Interviewer: Which surface does this minibinder cover on Sjogren's syndrome scleroderma autoantigen 1, from Nitrososphaerota?

The target sequence is: MSSEDSASRIRSAASLLVKGGTLTSDACPKCGGVQVRFANKTTCINCGNEVKAGAAQKAEPEKAAPAQASSGLASAASLIEEKIMLLATEIKNESDISVQKQKAELLESYLRILEKTKSLLG

The starting binder is: SSRRIARLGLELLTAVREIMEERAREEAESEEALREIMERYRILFLIIAEQAREIMRAPGEEERFDRFMRAN

Folding the sequences together gives this model.
Amino acid sequence: MSSEDSASRIRSAASLLVKGGTLTSDACPKCGGVQVRFANKTTCINCGNEVKAGAAQKAEPEKAAPAQASSGLASAASLIEEKIMLLATEIKNESDISVQKQKAELLESYLRILEKTKSLLG
Amino acid sequence: SSRRIARLGLELLTAVREIMEERAREEAESEEALREIMERYRILFLIIAEQAREIMRAPGEEERFDRFMRAN
């Protein structure tokens, strides 16, 4: 029963990610676990705690996942470009050098993914 | 605990892949449409996987993650 409850939480979080949700390193206030942000809600993958839109959430609403578009790789490239822009803003505003480095490494990974995506388009 | 978080990340990515396949089969009207939908999902999967690698990392678990990515 409890292992199936954990699998259910994982699947729910995965569904949010497919819909365009974003993993965040913000620690869950209940258990310290990793959270998924989607539709002005933040849900913990580890315990299932959910935080509604409020002062703690400063991220803007995210756009729909590329699965809405029928245009294929061009829609995916646009999603990647959008995430790159958001992450660059986070890096600019990040004062903790260690966290800033982690975000910069993620940005580099996104740029590599974008390059591969554009190569597939060409 | 960090090992548990890294293992949870792999379980999450597996679930993401399964959901993408389910939705693609639901939406596709042909084998060619299925391939197109799955190609879009592959790019999104890579984005999600890179986020998981960076946020849910653990020392000593990098090879397991790399093996998972090569298989997917």

Designer: Its first helix lies along the target helix bearing I10, R11, A14, L17 and V18. Its second reaches the target's L23 strand and helical residues I80 and I113. All structures and binding effects here are predicted, not measured. Each variant is compared with the template, the best design so far.

Interviewer: Binder I19 sits against target R11, A14, S15 and V18, L44 against target V18, and M56 against target V34. Is I19Y with L44V and M56Y neutral for binding?

Designer: No, it's predicted to be detrimental. No reliable pose emerges, though tyrosine may crowd the target helix while valine loses reach.

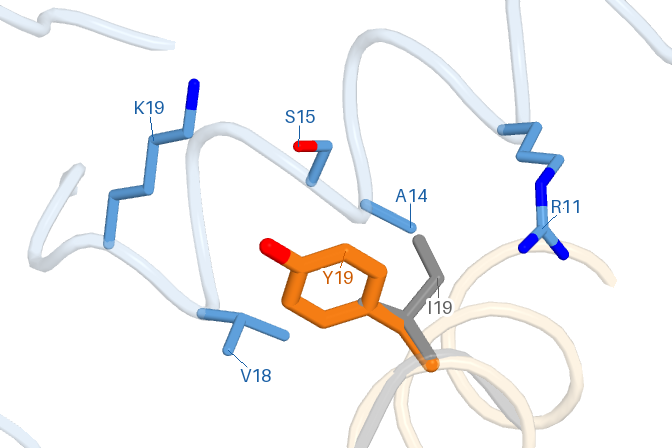
I19Y is overlaid on the template pose near target R11, A14, S15 and V18, with the old side chain gray, the new orange and the target blue. Here and below, any dashes link polar atoms that lie close in one sampled model; the discussion ignores those that don't recur across predictions.

Interviewer: Binder I43 only grazes the target around I80 and I113. Does I43K with I19V reduce affinity?

Designer: No, predicted affinity stays about level, and the template stands. In a shifted pose, V19 keeps target S15 and V18, while K43 finds no lasting partner. Valine plausibly preserves enough of isoleucine's branched shape.

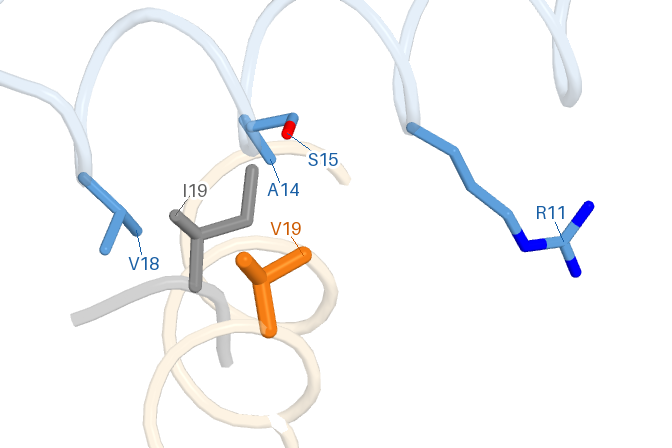
I19V appears beside target R11, A14, S15 and V18.

Interviewer: Binder L12 nestles among target I10, A13, A14, L17 and L23, while loop residue R57 has no stable contact. Would L12E with R57P bind weaker or stronger?

Designer: Much weaker, by prediction, with no dependable pose. Burying a charge in that nonpolar patch is the likely cost, although proline could contribute.

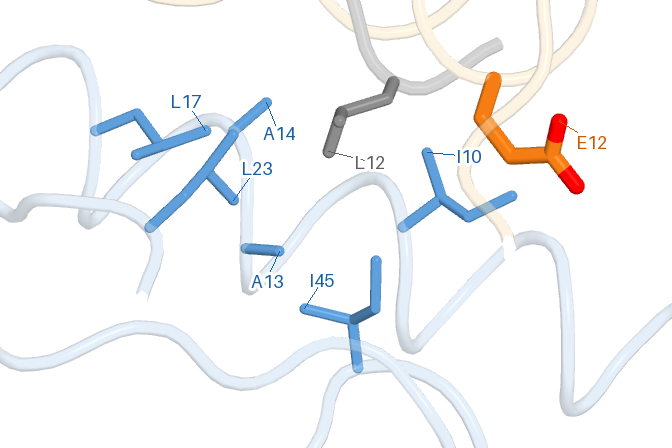
L12E is shown among target I10, A13, A14, L17 and L23.

Interviewer: Binder E18 and E22 both form salt bridges with target R11. Up, down or flat: binding after L12I, E18D and E22W?

Designer: Down, in the prediction, and the placement is uncertain. Shortening one acid and removing the other may undo the bridges, and isoleucine may fit differently from leucine.

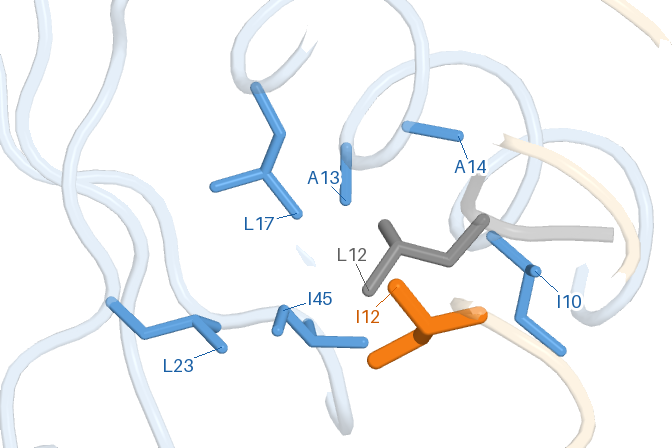
L12I is shown among target I10, A13, A14, L17 and L23.

Interviewer: Binder E11 leans on target I10. Could E11F, I19A and E22D weaken the interaction?

Designer: Yes, weakening is expected. Without a trustworthy pose, I can only suggest that alanine covers too little of the target helix and aspartate reaches target R11 poorly.

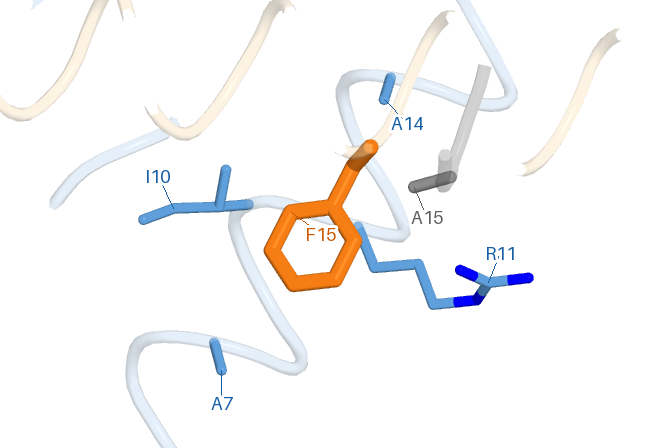
A15F appears beside target A7, I10, R11 and A14.

Interviewer: Set that variant aside a moment, because another precedes it. Binder A15 skims target I10, R11 and A14, R23 skims target V18 and K19, and E50 skims target L106. Is A15F with R23F and E50V neutral?

Designer: Yes, roughly neutral as predicted, so none is kept. F15 meets target A7, I10 and R11, F23 meets target V18 and K19, and V50 meets target Y110. These added contacts don't explain the flat result. The variant with E11F, I19A and E22D therefore also comes from the starting design, and is dropped.

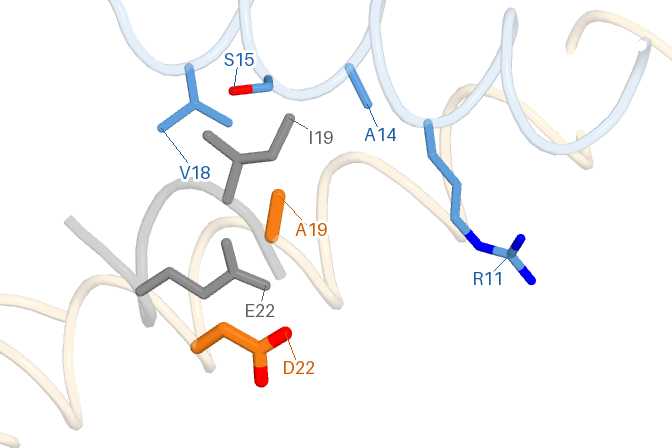
I19A and E22D appear beside target R11, A14, S15 and V18.

Interviewer: Binder I48, in the second helix, rests on target L17. Does I48M with A15L reduce affinity?

Designer: Yes, predicted affinity falls sharply, and the pose is unresolved. Position 15 accepts phenylalanine in another variant, so bulk alone is a poor explanation. Flexible methionine may support target L17 less well.

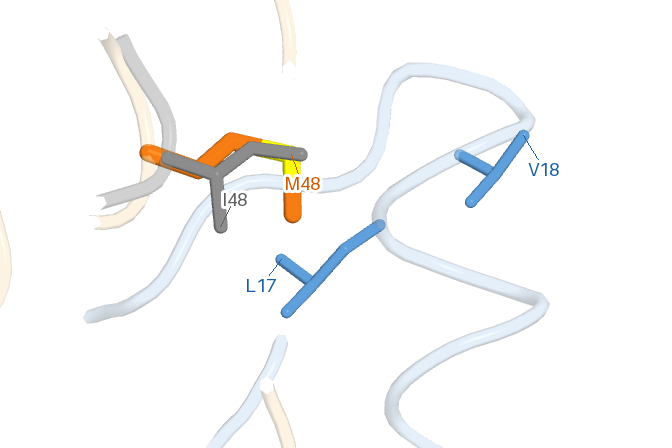
I48M is overlaid on the template pose near target L17 and V18.

Interviewer: Binder I19 and L44 share target V18. Would I19F with L44W bind weaker or stronger?

Designer: Far weaker, the prediction says, with no credible placement. Two aromatic rings probably overcrowd a site suited to smaller aliphatic side chains.

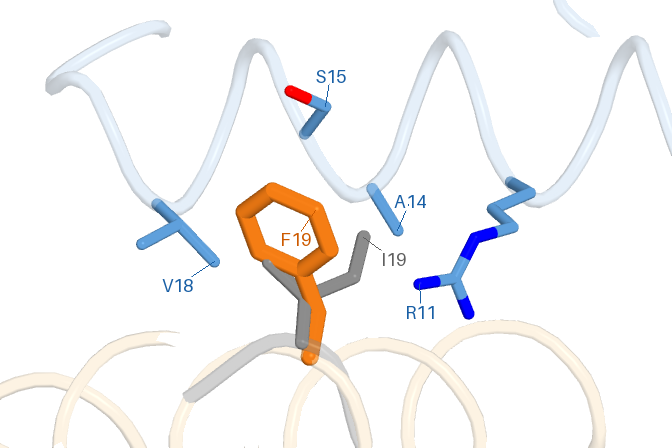
I19F is overlaid on the template pose near target R11, A14, S15 and V18.

Interviewer: Binder E50 just brushes target L106, and E54 has no consistent partner. Up, down or flat after E50W and E54R?

Designer: Predicted binding goes up, and both enter the template. W50 lies against target E81, L111 and L114, while R54 stays unengaged. The ring may bury nonpolar surface, but the accompanying charge change could also matter.

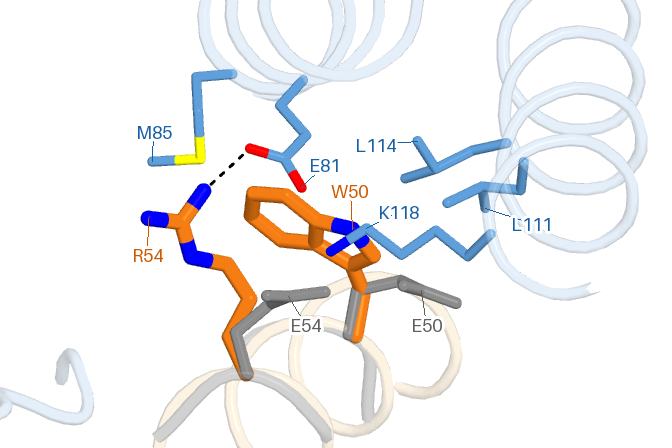
E50W and E54R appear near target E81, L111 and L114, with the old binder overlaid on the new pose.

Interviewer: Binder E39 now forms a salt bridge with target K101, and R40 grazes target I97. Could E39K with R40Q weaken the interaction?

Designer: Unlikely; it's predicted to stay similar, and neither is kept. The binder shifts, placing K39 on target I113 and Q40 on target L73, A76 and T117, with a hydrogen bond to the last. Lost contacts at target V18 and L23 may offset those gains.

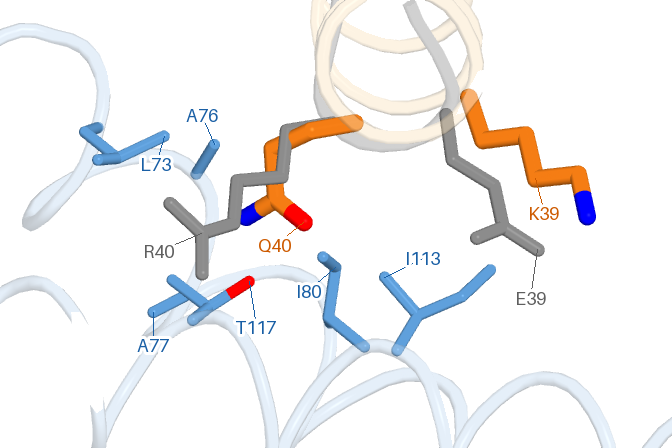
R40Q and E39K appear near target L73, A76, I113 and T117, with the old binder overlaid on the new pose.

Interviewer: Binder L8 touches target I10 and I45, I47 touches target A88, and R40 still grazes target I97. Is L8Q with R40M and I47N neutral?

Designer: No, it's predicted to be beneficial, and all three carry forward. The pose moves: Q8 hydrogen-bonds to target N46, M40 meets target T117, and N47 skims target K83 and Y110. Binder M56 also gains target L23 and I45. The hydrogen bond and added packing may both help.

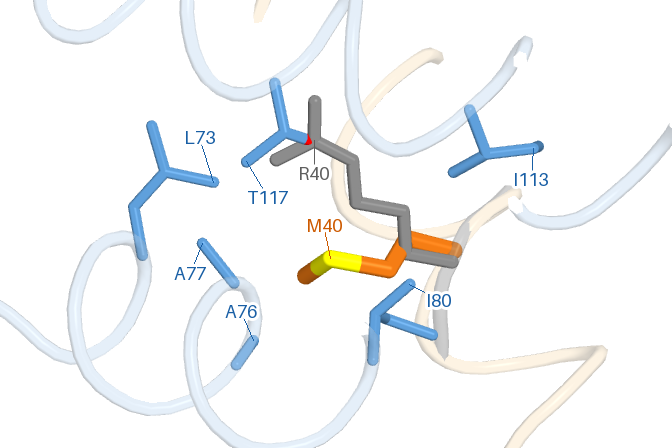
R40M appears near target L73, I80, I113 and T117, with the old binder overlaid on the new pose.

Interviewer: With binder Q8 on target N46 and I19 still on the target's R11 helix, does Q8L with I19E reduce affinity?

Designer: Yes, computed affinity drops. L8 regains target I10 and I45, but E19 keeps only target S15 and V18, and both salt bridges to target R11 disappear. Glutamate probably suits this hydrophobic position poorly, though the lost hydrogen bond may count too.

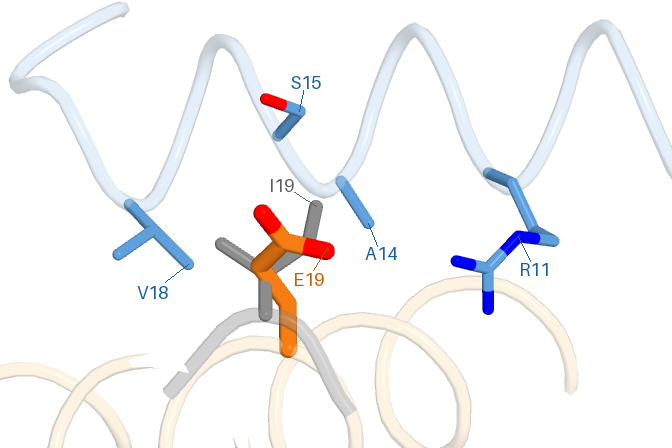
I19E appears beside target R11, A14, S15 and V18.

Interviewer: Binder I37 and Y41, in the second helix, make no persistent target contact. Up, down or flat after I37L and Y41V?

Designer: Far down, as modelled, with no settled pose. Target contacts don't explain it; perhaps these residues support the binder's own fold.

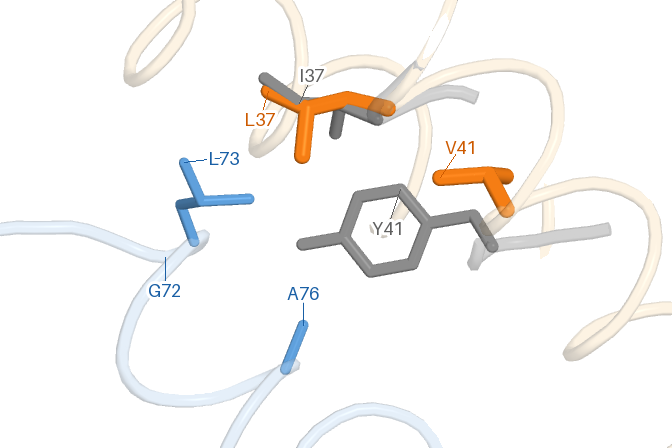
I37L and Y41V are overlaid on the template pose near target G72, L73 and A76.

Interviewer: Binder Q51 touches target T22 and L23 and hydrogen-bonds to the latter's backbone. A15 skims target R11 and A14, and E27 has no regular partner. Could A15Q, E27T and Q51T weaken the interaction?

Designer: Yes, a large loss is predicted, and the pose is uncertain. Threonine may be too short to reach that backbone, though the other mutations could share the blame.

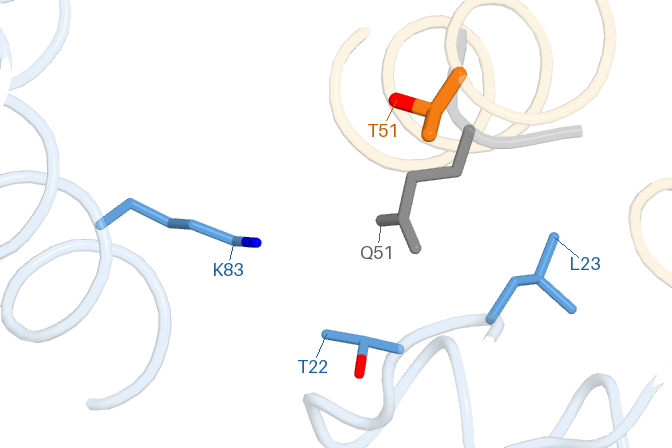
Q51T is overlaid on the template pose near target T22, L23 and K83.

Interviewer: Binder E36 brushes target K116 and L120, while I43 now rests on target Y110 and I113. Is E36L with I43E neutral?

Designer: No, it's predicted to be highly beneficial, and becomes the template. L36 lies on target K116 and T117, and E43 on target S109. The pose shifts, bringing binder E27 onto target L79 and binder E32 onto target L73. Better seating may outweigh the like charges now close together at binder R23 and target K83.

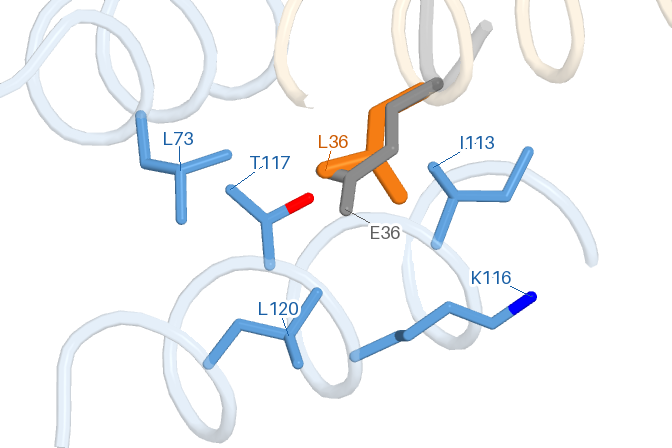
E36L appears near target K116, T117 and L120, with the old binder overlaid on the new pose.

Interviewer: Binder E22 pairs with target R11, E27 touches target L79, and loop residue S30 grazes target G72. Would E22Y, E27G and S30R bind weaker or stronger?

Designer: Much weaker is the expectation, with no clear pose. Tyrosine cannot keep the salt bridge, and glycine may both lose packing and loosen the helix.

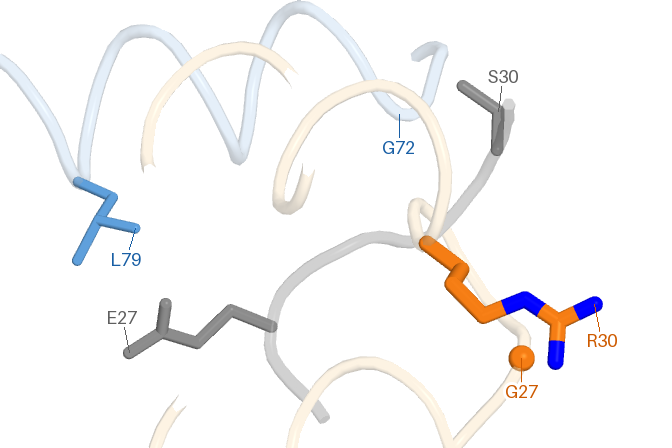
E27G and S30R are overlaid on the template pose near target G72 and L79.

Interviewer: Binder Y41 lightly touches target V18 and K83, and I48 still rests on target L17. Up, down or flat after Y41Q and I48E?

Designer: Steeply down, by prediction. Q41 holds no contact, while E48 meets target T22 and L23, bonds to the L23 backbone and pairs with target K83. The shifted binder loses first-helix contacts with target R11, S15 and L23, which probably costs more than the new polar bonds return.

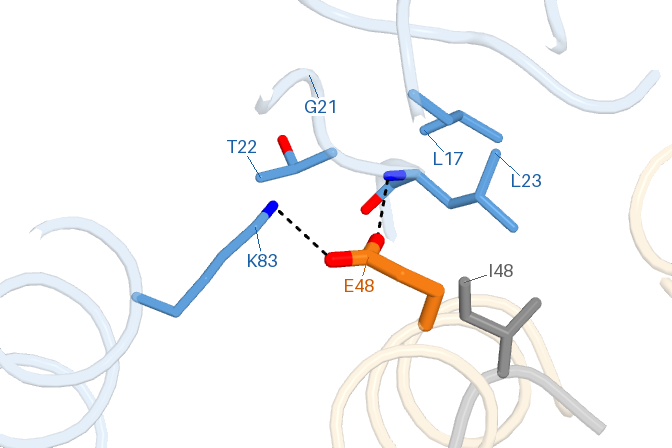
I48E appears among target L17, T22, L23 and K83.

Interviewer: Binder E11 touches target I10, R23 sits near target K83, and N47 touches target L106 and hydrogen-bonds to the target's Q102 backbone. Could E11D, R23K and N47E weaken the interaction?

Designer: Yes, greatly, according to the prediction. D11 keeps target I10 and K23 meets target V18. E47 keeps target L106 and trades the backbone bond for a salt bridge to target K83 and a hydrogen bond to target Y110. Binder E27 and E32 lose their contacts, so disturbed seating may be responsible, despite gains nearby.

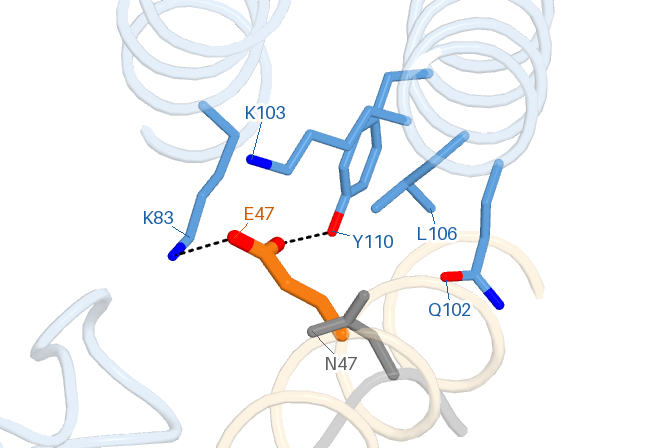
N47E appears among target K83, Q102, L106 and Y110.

Interviewer: Binder L12 occupies its nonpolar patch, I48 touches target L17, and A52 skims target L23. Is L12E with I48W and A52I neutral?

Designer: No, it's predicted to be severely detrimental, leaving no reliable pose. A buried glutamate is again suspect, and the two larger side chains may add crowding.

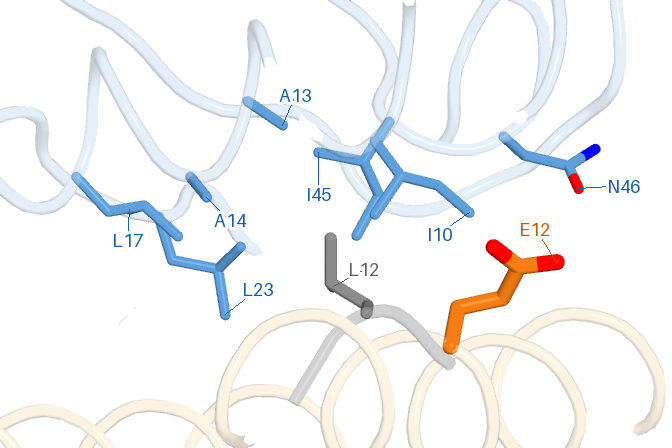
L12E is shown among target I10, A13, A14, L17 and L23.

Interviewer: Which design is best overall?

Designer: The one carrying L8Q, E36L, R40M, I43E, I47N, E50W and E54R: SSRRIARQGLELLTAVREIMEERAREEAESEEALRLIMEMYRELFLNIAWQARRIMRAPGEEERFDRFMRAN

It is predicted to bind far better than the start. In its confidently modelled interface, M40 now lies on target I80, K83 and Y110, W50 lies on target S98, V99 and Q102, and R54 pairs with target D96.

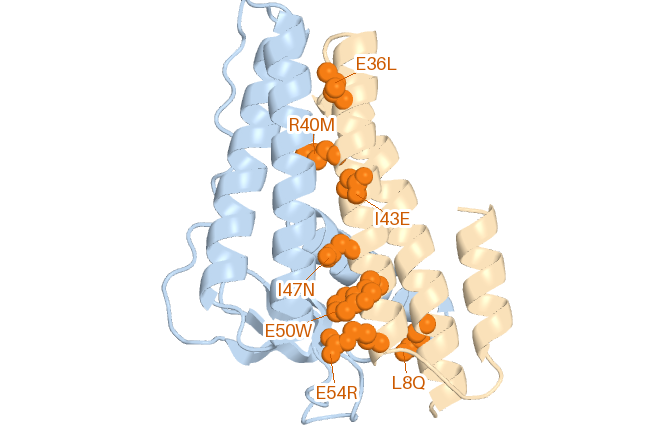
The final complex shows the target in pale blue, the binder in pale orange and the side chains that differ from the start as orange spheres.

Interviewer: What does this target want from a binder?

Designer: The mutations come in groups, so single-position preferences are inferences. The predictions favor aliphatic binder residues L12, I19, L44 and I48 over the target patch from I10 to V18, and glutamates at 18 and 22 beside target R11. They favor amides at 8, 47 and 51, hydrogen-bonding to target N46 and the Q102 and L23 backbones, with hydrophobic binder L36, M40 and W50 extending the interface. They disfavor acids at binder positions 12, 19 and 48, aromatic bulk at 19, and new contacts bought at the expense of the first helix's grip.